The surface this nanobody covered was mostly loop: a proline-rich stretch, a nearby tyrosine, a scatter of charged side chains and a run of accessible backbone toward the C-terminus. It belongs to a bacterial transferase hexapeptide family protein from Bacteroidales. All structures and binding effects here were predicted by computer, and none was measured in a laboratory.

Target: MGTVYEQRVRKRGCIHFLVGLFVRIPPFLKFSYSRLIARAKGATIDRSATFPIAVAKKFNRCVTIDSNVSIGHDVDFTSMLCPMHIGHHAIIGNNVSFILSTHDIDSSEWTHIQPGKGLEIEPYVWICPNSIILPNVQRIGYGAVIGAGSVVTKDIPPMTVVGGNPAKRIRDRKTVHSDICVESLLAGDLLTYIKTYMTK

Starting nanobody: QVQLAETGGGLVQPGGARTLSCAASESGINILAMGWYRQAPGKPRELVAEINKGGTIYYGDSLKGRFTISRDNAANTVNLQMNNLAPEDTALYYCNAIIKKKGEAERYWGQGTQVTVSS

Predicted complex (target, then binder):
């Protein structure tokens, strides 16, 4: 059978489908505009990625965002001197900060440093709200979960749940279910919604 | 159906070395990561080392510089070289693999192999 999302959409009667259609038009237009802005800034953006306009204005050519990525409001980036790739079905919560460069406080003039060659957020990662990602982090592994308010100081292994400041392993994630429709979380799924209903 | 076979455990003197090996039972499976965890008596299970499909290595916090992980992709085997062993390294060492199939990724565990460091 189809995913839970697909089953739910296909089950709808005509009136319920039309209500869902109208509900999805404003967010679709808003997120389409966000993607247009991000692409104008030089970023590579999949058509199913959802993020606010204010966040889109912070992107540049270093940013690649894959399918079914959701980014919340007030997400901040300190520097875009390194490539940043957000893998498919990643969810970045509100008020997450990516600090991508730092200073050598032991140098005479606090020399600016870029400790890594970029940040890879692998698929199905969930970064909960108010988390901070420090510059030495180069990879957040497949299906990792970063608990709310965490300060991540180093790479996170796949399917690991971390939390705290500094973030430490809380437990292992047992399973990643890959069929989630992240696009639908903020009603940004207009086209997917139509396609799903029309495909019997 | 996937089984992980650990070898290489046993008794070792302080300062000694050991190599743990783990092999997955089936070929042709999509292994996203393989590695080692350990559990000492009365303590929670902790990461020792893990290597993903792309070759990225993750080491546990307390193991810096003494342990080395490597992966033989052809044999679906992961090896853990442990050097300068101390009594605090005494634990049951578990092989772990993250395997993706039918749109789902799951963790698989071996039965564990005991490493005991005693004088």
């Amino acid at each position: 059978m189809g995913t839970v999302y697909e089953q739910r959409v296909r089950k709808r009667g005509c009136i319920h489908f039309l209500v869902g259609l109208f509900v999805r038009i404003p967010p679709f237009l808003k997120f389409s505009y966000s993607r247009l802005i991000a692409r104008a800034k030089g970023a590579t953006i999949d058509r199913s990625a959802t993020f606010p306009i204010a966040v889109a204005k912070k992107f540049n050519r270093c940013v690649t965002i894959d399918s079914n990525v959701s980014i919340g409001h007030d997400v901040d980036f300190t520097s875009m001197l390194c490539p940043m790739h957000i893998g498919h079905h990643a969810i970045i919560g509100n008020n997450v900060s990516f600090i991508l460069s730092t200073h050598d406080i032991d140098s005479s003039e606090w020399t600016h440093i870029q400790p890594g060659k970029g940040l890879e957020i692998e698929p199905y990662v969930w970064i909960c709200p108010n988390s901070i990602i420090l510059p030495n982090v180069q990879r957040i592994g497949y299906g990792a979960v970063i608990g709310a308010g965490s300060v991540v100081t180093k790479d996170i292994p796949p399917m690991t749940v971390v939390g705290g400041n500094p973030a430490k392993r809380i437990r292992d994630r047992k399973t990643v279910h890959s069929d989630i429709c992240v696009e639908s979380l903020l009603a940004g799924d207009l086209l997917t919604y139509i396609k799903t209903y029309m495909t019997k | 159906q996937v089984q992980l076979a650990e070898t290489g455990g046993g008794l070792v003197q302080p300062g000694g070395a050991r190599t743990l090996s783990c092999a997955a039972s089936e070929s042709g499976i999509n292994i996203l990561a393989m590695g080692w965890y350990r559990q000492a008596p009365g303590k929670p299970r902790e990461l020792v080392a893990e290597i993903n499909k792309g070759g990225t290595i993750y080491y546990g916090d307390s193991l810096k510089g003494r342990f080395t992980i490597s992966r033989d992709n052809a044999a679906n085997t992961v090896n853990l070289q442990m050097n300068n062993l101390a009594p605090e390294d005494t634990a049951l060492y578990y092989c772990n693999a993250i395997i993706k199939k039918k749109g789902e990724a799951e963790r698989y565990w071996g039965q564990g192999t005991q490493v005991t460091v005693s004088s």

Numbering runs sequentially along each chain, not by an antibody scheme. Edits were always in the binder, and the residues they touched were the target's.

The first mutant combined p.Gly54Lys and p.Tyr58Trp in CDR2. Gly54 had no steady contact, while Tyr58 lay against target Asp155, Ile156, Pro157 and Pro158. The predicted call was enhanced binding, and this became the current lead. Trp58 added Gly141 and a hydrogen bond to the Ile156 backbone, and Lys54 formed a salt bridge with Glu120. Tryptophan's broad ring and NH plausibly suited this loop, though either edit could have helped.

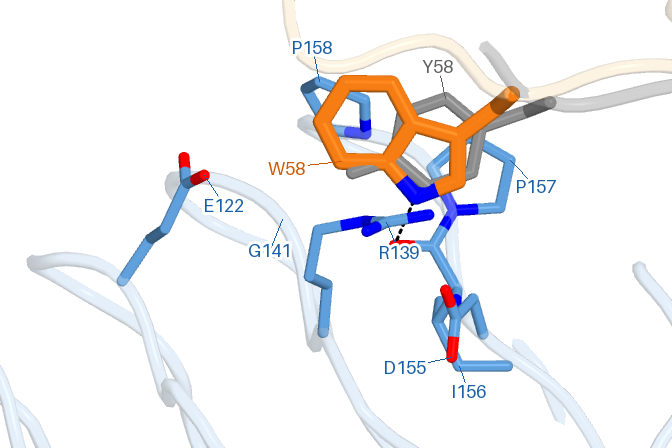
Binder edit p.Tyr58Trp beside target Gly141 and Asp155 to Pro158, with the old side chain gray, the new one orange and target residues blue. These views use one predicted model apiece and draw its polar contacts as dashes; some don't hold up in repeat predictions, and the text doesn't count them.

Next came p.Ala33Ser in CDR1 and p.Ala105Ile in CDR3. Ala33 grazed target Pro158; Ala105 touched Tyr142 and paired backbones with Val176. The pair rendered the binder less potent in the model. Ser33 changed little, while Ile105 also reached Tyr124, Met159 and Ser178. Binder Arg107 lost Met159, suggesting that the added bulk displaced a neighbor.

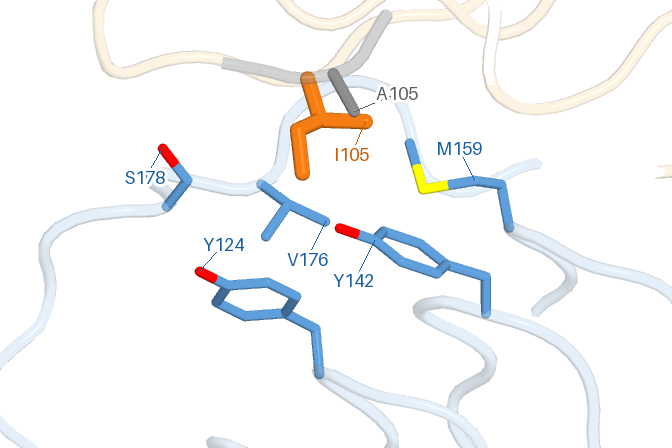
Binder edit p.Ala105Ile with target Tyr124, Tyr142, Met159, Val176 and Ser178.

The edits p.Ile57Leu and p.Gly103Ile replaced a residue brushing target Arg139 and a glycine hydrogen-bonded to Ser178. With both installed, the binder was predicted to be about equivalent, so the current lead stayed. Leu57 made no steady contact. Ile103 touched Asp179 and kept the Ser178 bonds, which needed only its backbone.

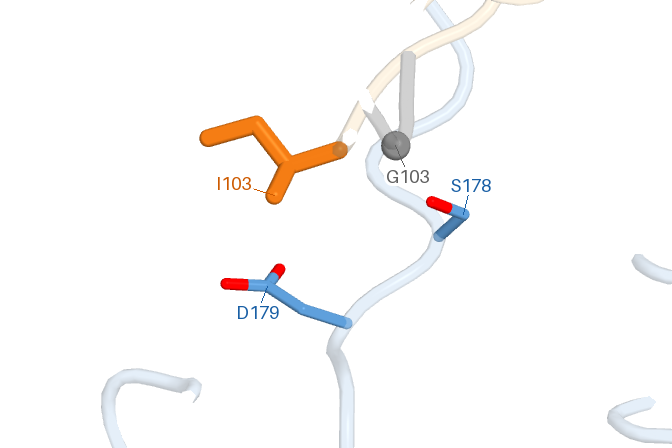
Binder edit p.Gly103Ile with target Ser178 and Asp179.

Another mutant paired p.Leu32Trp, at a contact with target Tyr142, and p.Trp58Asp, on the proline-rich loop. The predicted call was sharply reduced binding, with no reliable pose. Aspartate probably removed useful nonpolar surface and put a negative charge near target Asp155, but Trp32 might also have been too large.

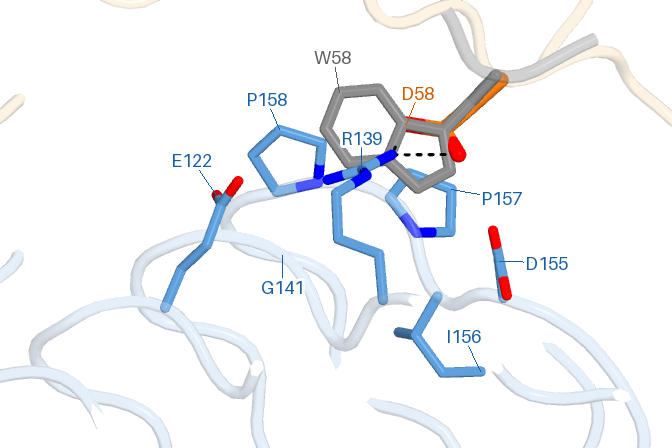
Binder edit p.Trp58Asp with target Arg139, Gly141 and Asp155 to Pro158.

Then p.Trp58Leu changed the same ring, alongside p.Glu104His, where glutamate touched target Thr175 and His177. These left predicted potency about equal and were not kept. Leu58 held only Asp155 and Pro157; His104 kept Thr175 and bonded to Ser178 through its backbone. A smaller hydrophobe could apparently serve at 58, at least in this pairing.

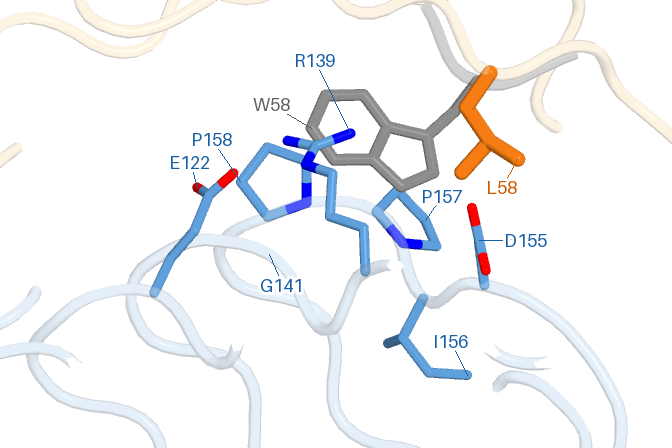
Binder edit p.Trp58Leu with target Gly141 and Asp155 to Pro158.

Both p.Glu50Asp and p.Ile98Thr altered residues resting on target Pro158, with Ile98 also meeting Met159. With them installed, the binder was predicted to be far inferior, and no trustworthy pose emerged. Shortening one side chain and making the other polar may have uncovered this greasy patch.

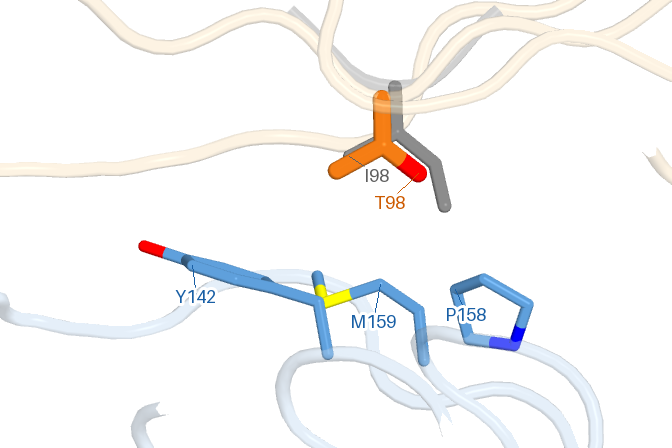
Binder edit p.Ile98Thr with target Tyr142, Pro158 and Met159.

The following mutant joined p.Ile98Leu, at that same patch, to p.Arg107Asn. Arg107 hydrogen-bonded to the backbone of target Pro158 and Met159 and leaned on Asp172. The predicted call was much weaker binding, again without a dependable pose. Asparagine was probably too short to replace arginine, although leucine's different branching could have contributed.

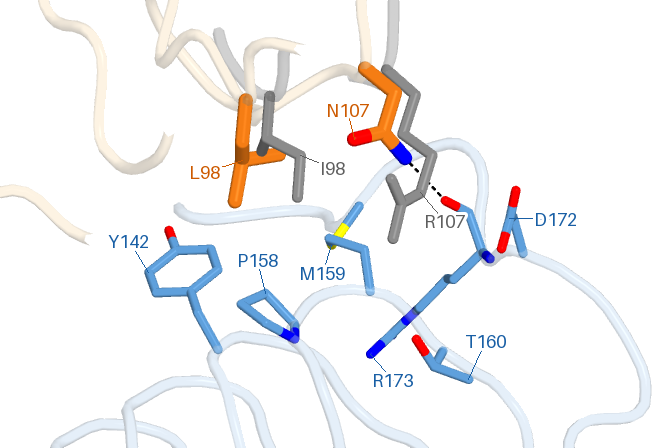
Binder edits p.Arg107Asn and p.Ile98Leu with target Pro158, Met159 and Asp172.

With p.Gly103Tyr and p.Ala105Tyr, rings replaced the small residues bonded to target Ser178 and Val176. They rendered the binder far less potent in the model. The backbone bonds survived, Tyr103 reached Gly2, Thr3 and Asp179, and Tyr105 hydrogen-bonded to Tyr142. Binder Glu50 lost Pro158 and Trp58 lost Gly141, however, so the rings may have shifted the fit.

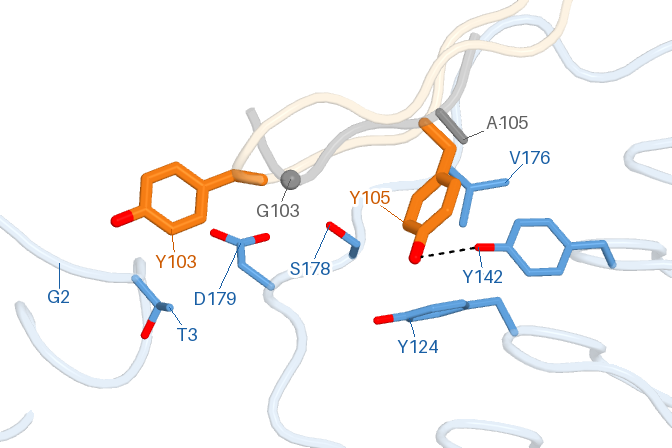
Binder edits p.Ala105Tyr and p.Gly103Tyr with target Gly2, Thr3, Tyr124, Tyr142, Ser178 and Asp179.

Next, p.Lys54Arg changed the salt bridge partner of target Glu120, and p.Arg107Leu changed the side chain bonded to Pro158 and Met159. With both installed, the binder was predicted to be far inferior. Arg54 only skimmed Glu120. Leu107 touched Asp172 and paired backbones with Lys174, but its side chain could not donate arginine's hydrogen bonds, a likely cost.

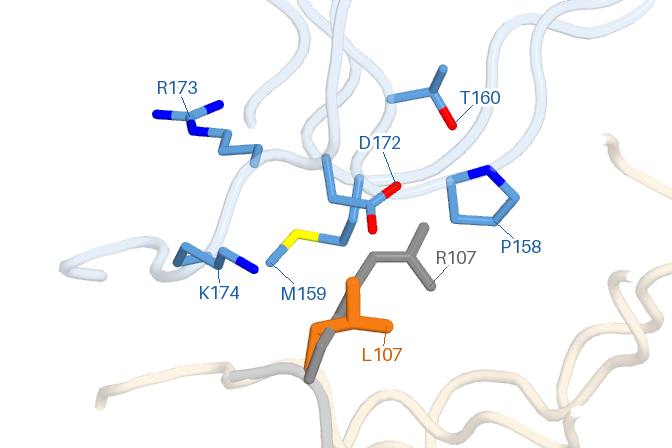
Binder edit p.Arg107Leu with target Pro158, Met159, Asp172 and Lys174.

The edits p.Leu32Ile and p.Glu104Ile involved contacts with target Tyr142 and with Thr175 and His177, respectively. The predicted call was enhanced binding, making this the current lead. Both isoleucines kept their packing partners, though the His177 hydrogen bond disappeared. Binder Arg107 traded Met159 for a salt bridge with Asp172. These modest shifts did not clearly explain the gain.

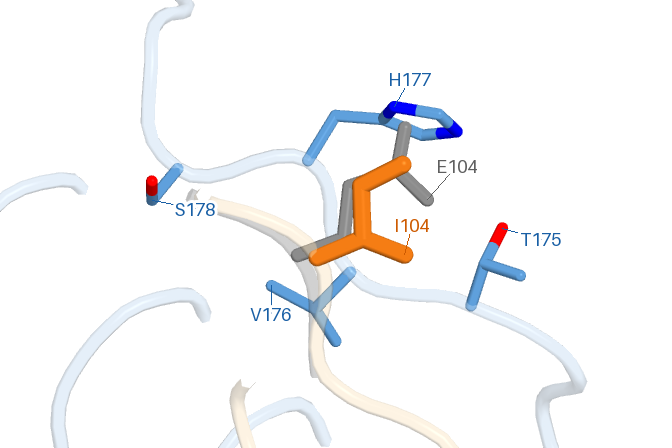
Binder edit p.Glu104Ile with target Thr175 to Ser178.

Then p.Thr56Gly and p.Ile98Val trimmed side chains lying on target Arg139 and on Pro158 and Met159. Predicted potency was about equal, and the current lead stood. Gly56 hardly reached Arg139. Val98 kept Met159 while binder Ala33 picked up Pro158, perhaps covering for the smaller hydrophobe.

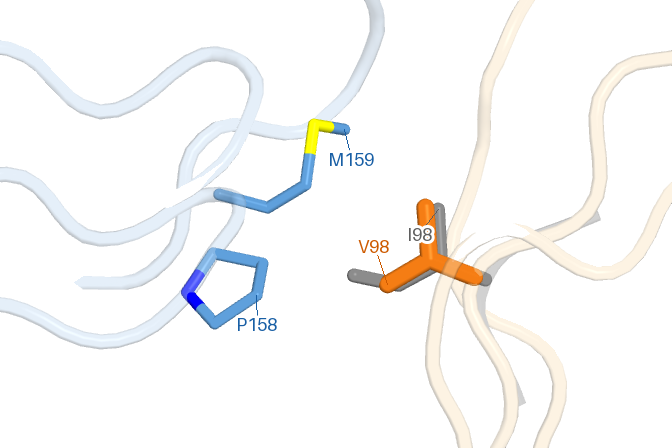
Binder edit p.Ile98Val with target Pro158 and Met159.

Another mutant combined p.Asn52Gln, at a hydrogen bond to target Glu122, with p.Gly103Tyr beside Ser178. With these installed, the binder was predicted to be inferior. Both positions kept their bonds, and Tyr103 again reached Gly2, Thr3 and Asp179. Neighboring binder residues lost their hold on His177 and Thr175, hinting that the ring disturbed CDR3.

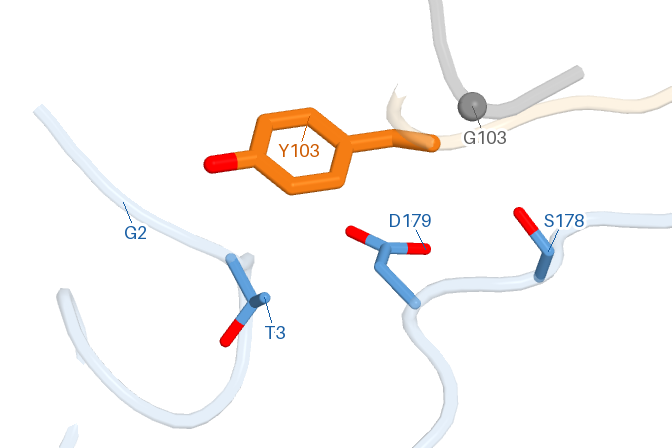
Binder edit p.Gly103Tyr with target Gly2, Thr3, Ser178 and Asp179.

The pair p.Asn52Lys and p.Trp58Ile replaced the Glu122 hydrogen bond donor and the ring on the target's proline-rich loop. The predicted call was greatly reduced binding, with no credible pose. Since leucine had been tolerated at 58, ring loss alone seemed an insufficient explanation; isoleucine's branching or lysine's length might have fitted poorly.

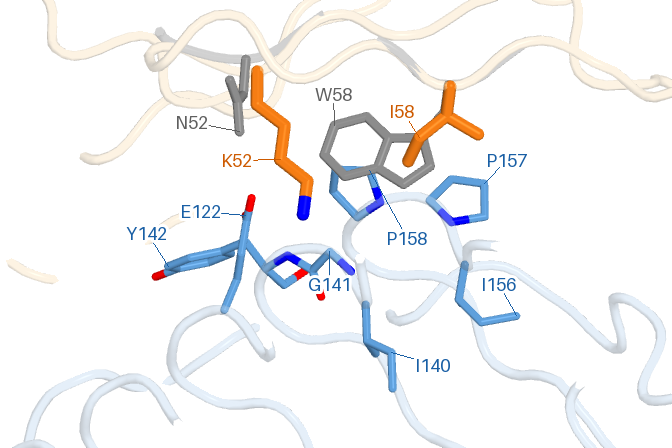
Binder edits p.Trp58Ile and p.Asn52Lys, laid onto the earlier design's pose, with target Glu122, Gly141 and Ile156 to Pro158.

Next, p.Trp58Tyr restored the original ring on that loop, while p.Arg107Met replaced the arginine bonded to target Pro158 and Asp172. They rendered the binder far less potent in the model. Tyr58 swapped the Ile156 hydrogen bond for one to Glu122, and Met107 merely lay against Met159 and Asp172. The lost polar bonds at both positions probably mattered.

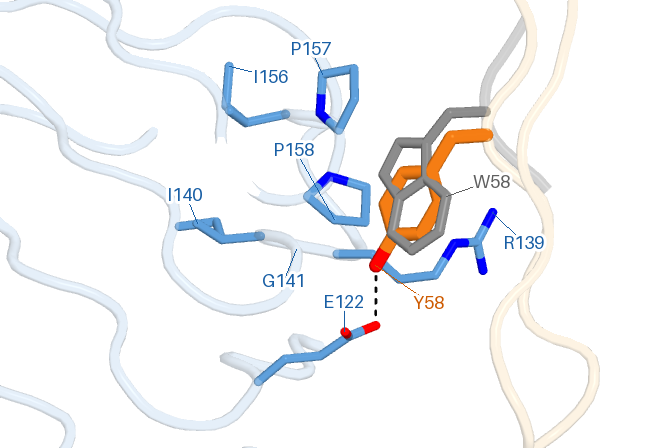
Binder edit p.Trp58Tyr with target Glu122, Arg139, Gly141 and Ile156 to Pro158.

In CDR3, p.Lys100Leu changed a residue grazing target Tyr142 and Ser178, and p.Ile104Glu reverted the one on Thr175 and His177. With both installed, the binder was predicted to be about equivalent, and neither was kept. Leu100 only brushed Ser178, and Glu104 retained both partners, suggesting that position 104 did not require a hydrophobe.

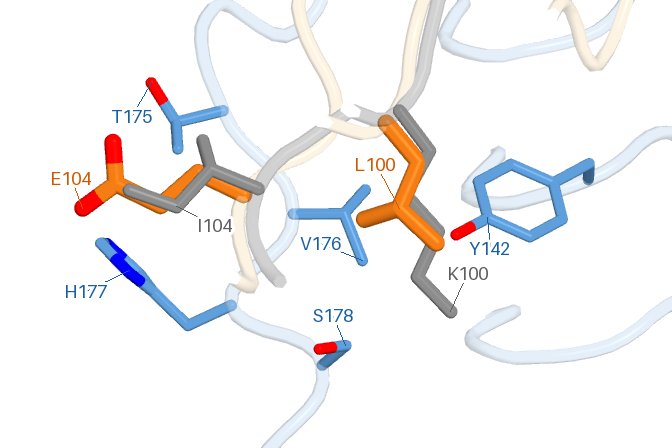
Binder edits p.Ile104Glu and p.Lys100Leu with target Tyr142 and Thr175 to Ser178.

Then p.Ala33Ser, at the edge of target Pro158, was paired with p.Glu106Arg, which sat against Thr175. The predicted call was essentially unchanged binding, leaving the current lead in place. Both contacts persisted, so charge at 106 seemed unimportant. Serine's apparent harmlessness also pointed toward Ile105 as the earlier problem.

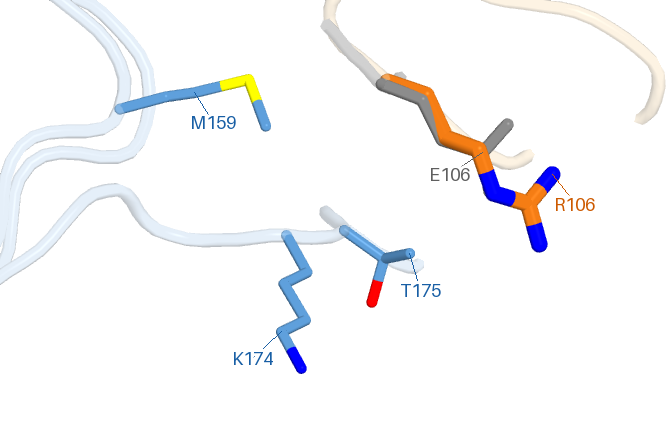
Binder edit p.Glu106Arg with target Met159, Lys174 and Thr175.

The edits p.Asn30Asp and p.Thr56Gly changed a CDR1 residue with no steady contact and the threonine on target Arg139. They rendered the binder more potent in the model, and this became the current lead. Asp30 made no steady contact either, and Gly56 only grazed Arg139, so the contacts did not explain the improvement.

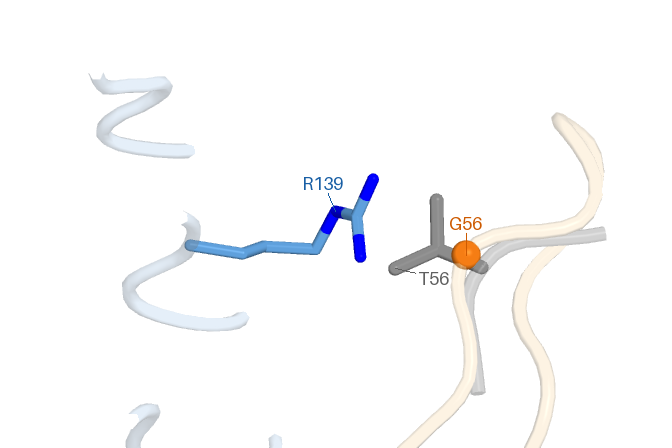
Binder edit p.Thr56Gly with target Arg139.

Another mutant carried p.Ala33Tyr, bordering target Pro158, and p.Gly103Ile, beside Ser178. With both installed, the binder was predicted to be far inferior. Tyr33 met Glu122, Tyr142 and Pro158, while binder Trp58 lost Glu122. Ile103 kept its backbone bonds and had been tolerated before, making crowding by Tyr33 the likelier cause.

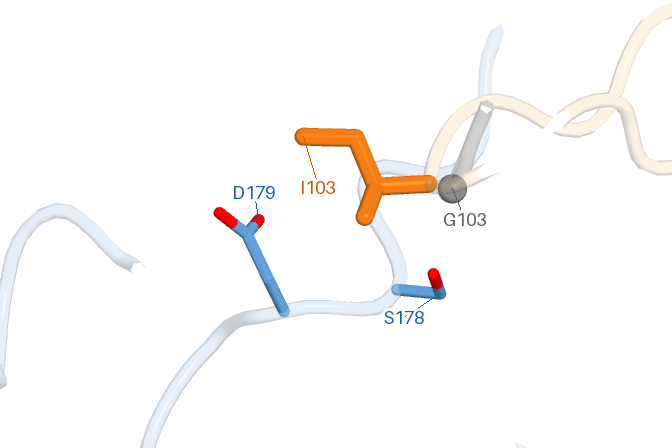
Binder edit p.Gly103Ile with target Ser178 and Asp179.

The best design overall carried p.Asn30Asp, p.Leu32Ile, p.Gly54Lys, p.Thr56Gly, p.Tyr58Trp and p.Glu104Ile. It was predicted to bind far better than the starting nanobody, with a confidently modelled interface.

Final nanobody: QVQLAETGGGLVQPGGARTLSCAASESGIDIIAMGWYRQAPGKPRELVAEINKKGGIWYGDSLKGRFTISRDNAANTVNLQMNNLAPEDTALYYCNAIIKKKGIAERYWGQGTQVTVSS

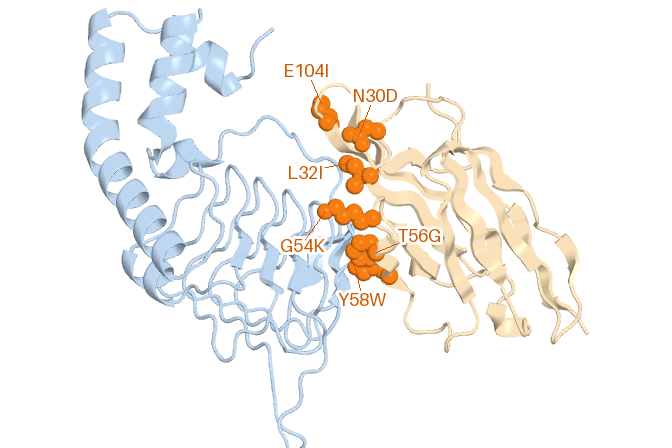
The final complex, with the target pale blue, the binder pale orange and side chains that differ from the start as orange spheres.

Because edits came in pairs, the preferences of single positions remain inferences. The predictions favored nonpolar cover for the target's proline-rich loop: tryptophan at binder position 58, which could also bond to the Ile156 backbone, and isoleucine or valine at 98 against Met159. Around these, the best design placed Ile32 on target Tyr142, Leu47 on Pro157, Glu50 on Pro158, Asn52 on Glu122 and Asp61 opposite Lys154.

In CDR3, the predictions favored backbone pairing with target Ser178 and Val176 through Gly103 and a small Ala105, plus arginine at 107 reaching the Pro158 backbone. Positions 104 and 106 were more permissive. They disfavored mutants that replaced Arg107, put aspartate at 58 or threonine at 98, enlarged Asn52 or Ala105, or placed tyrosine at 33 or 103, even when the added bulk touched more of the target.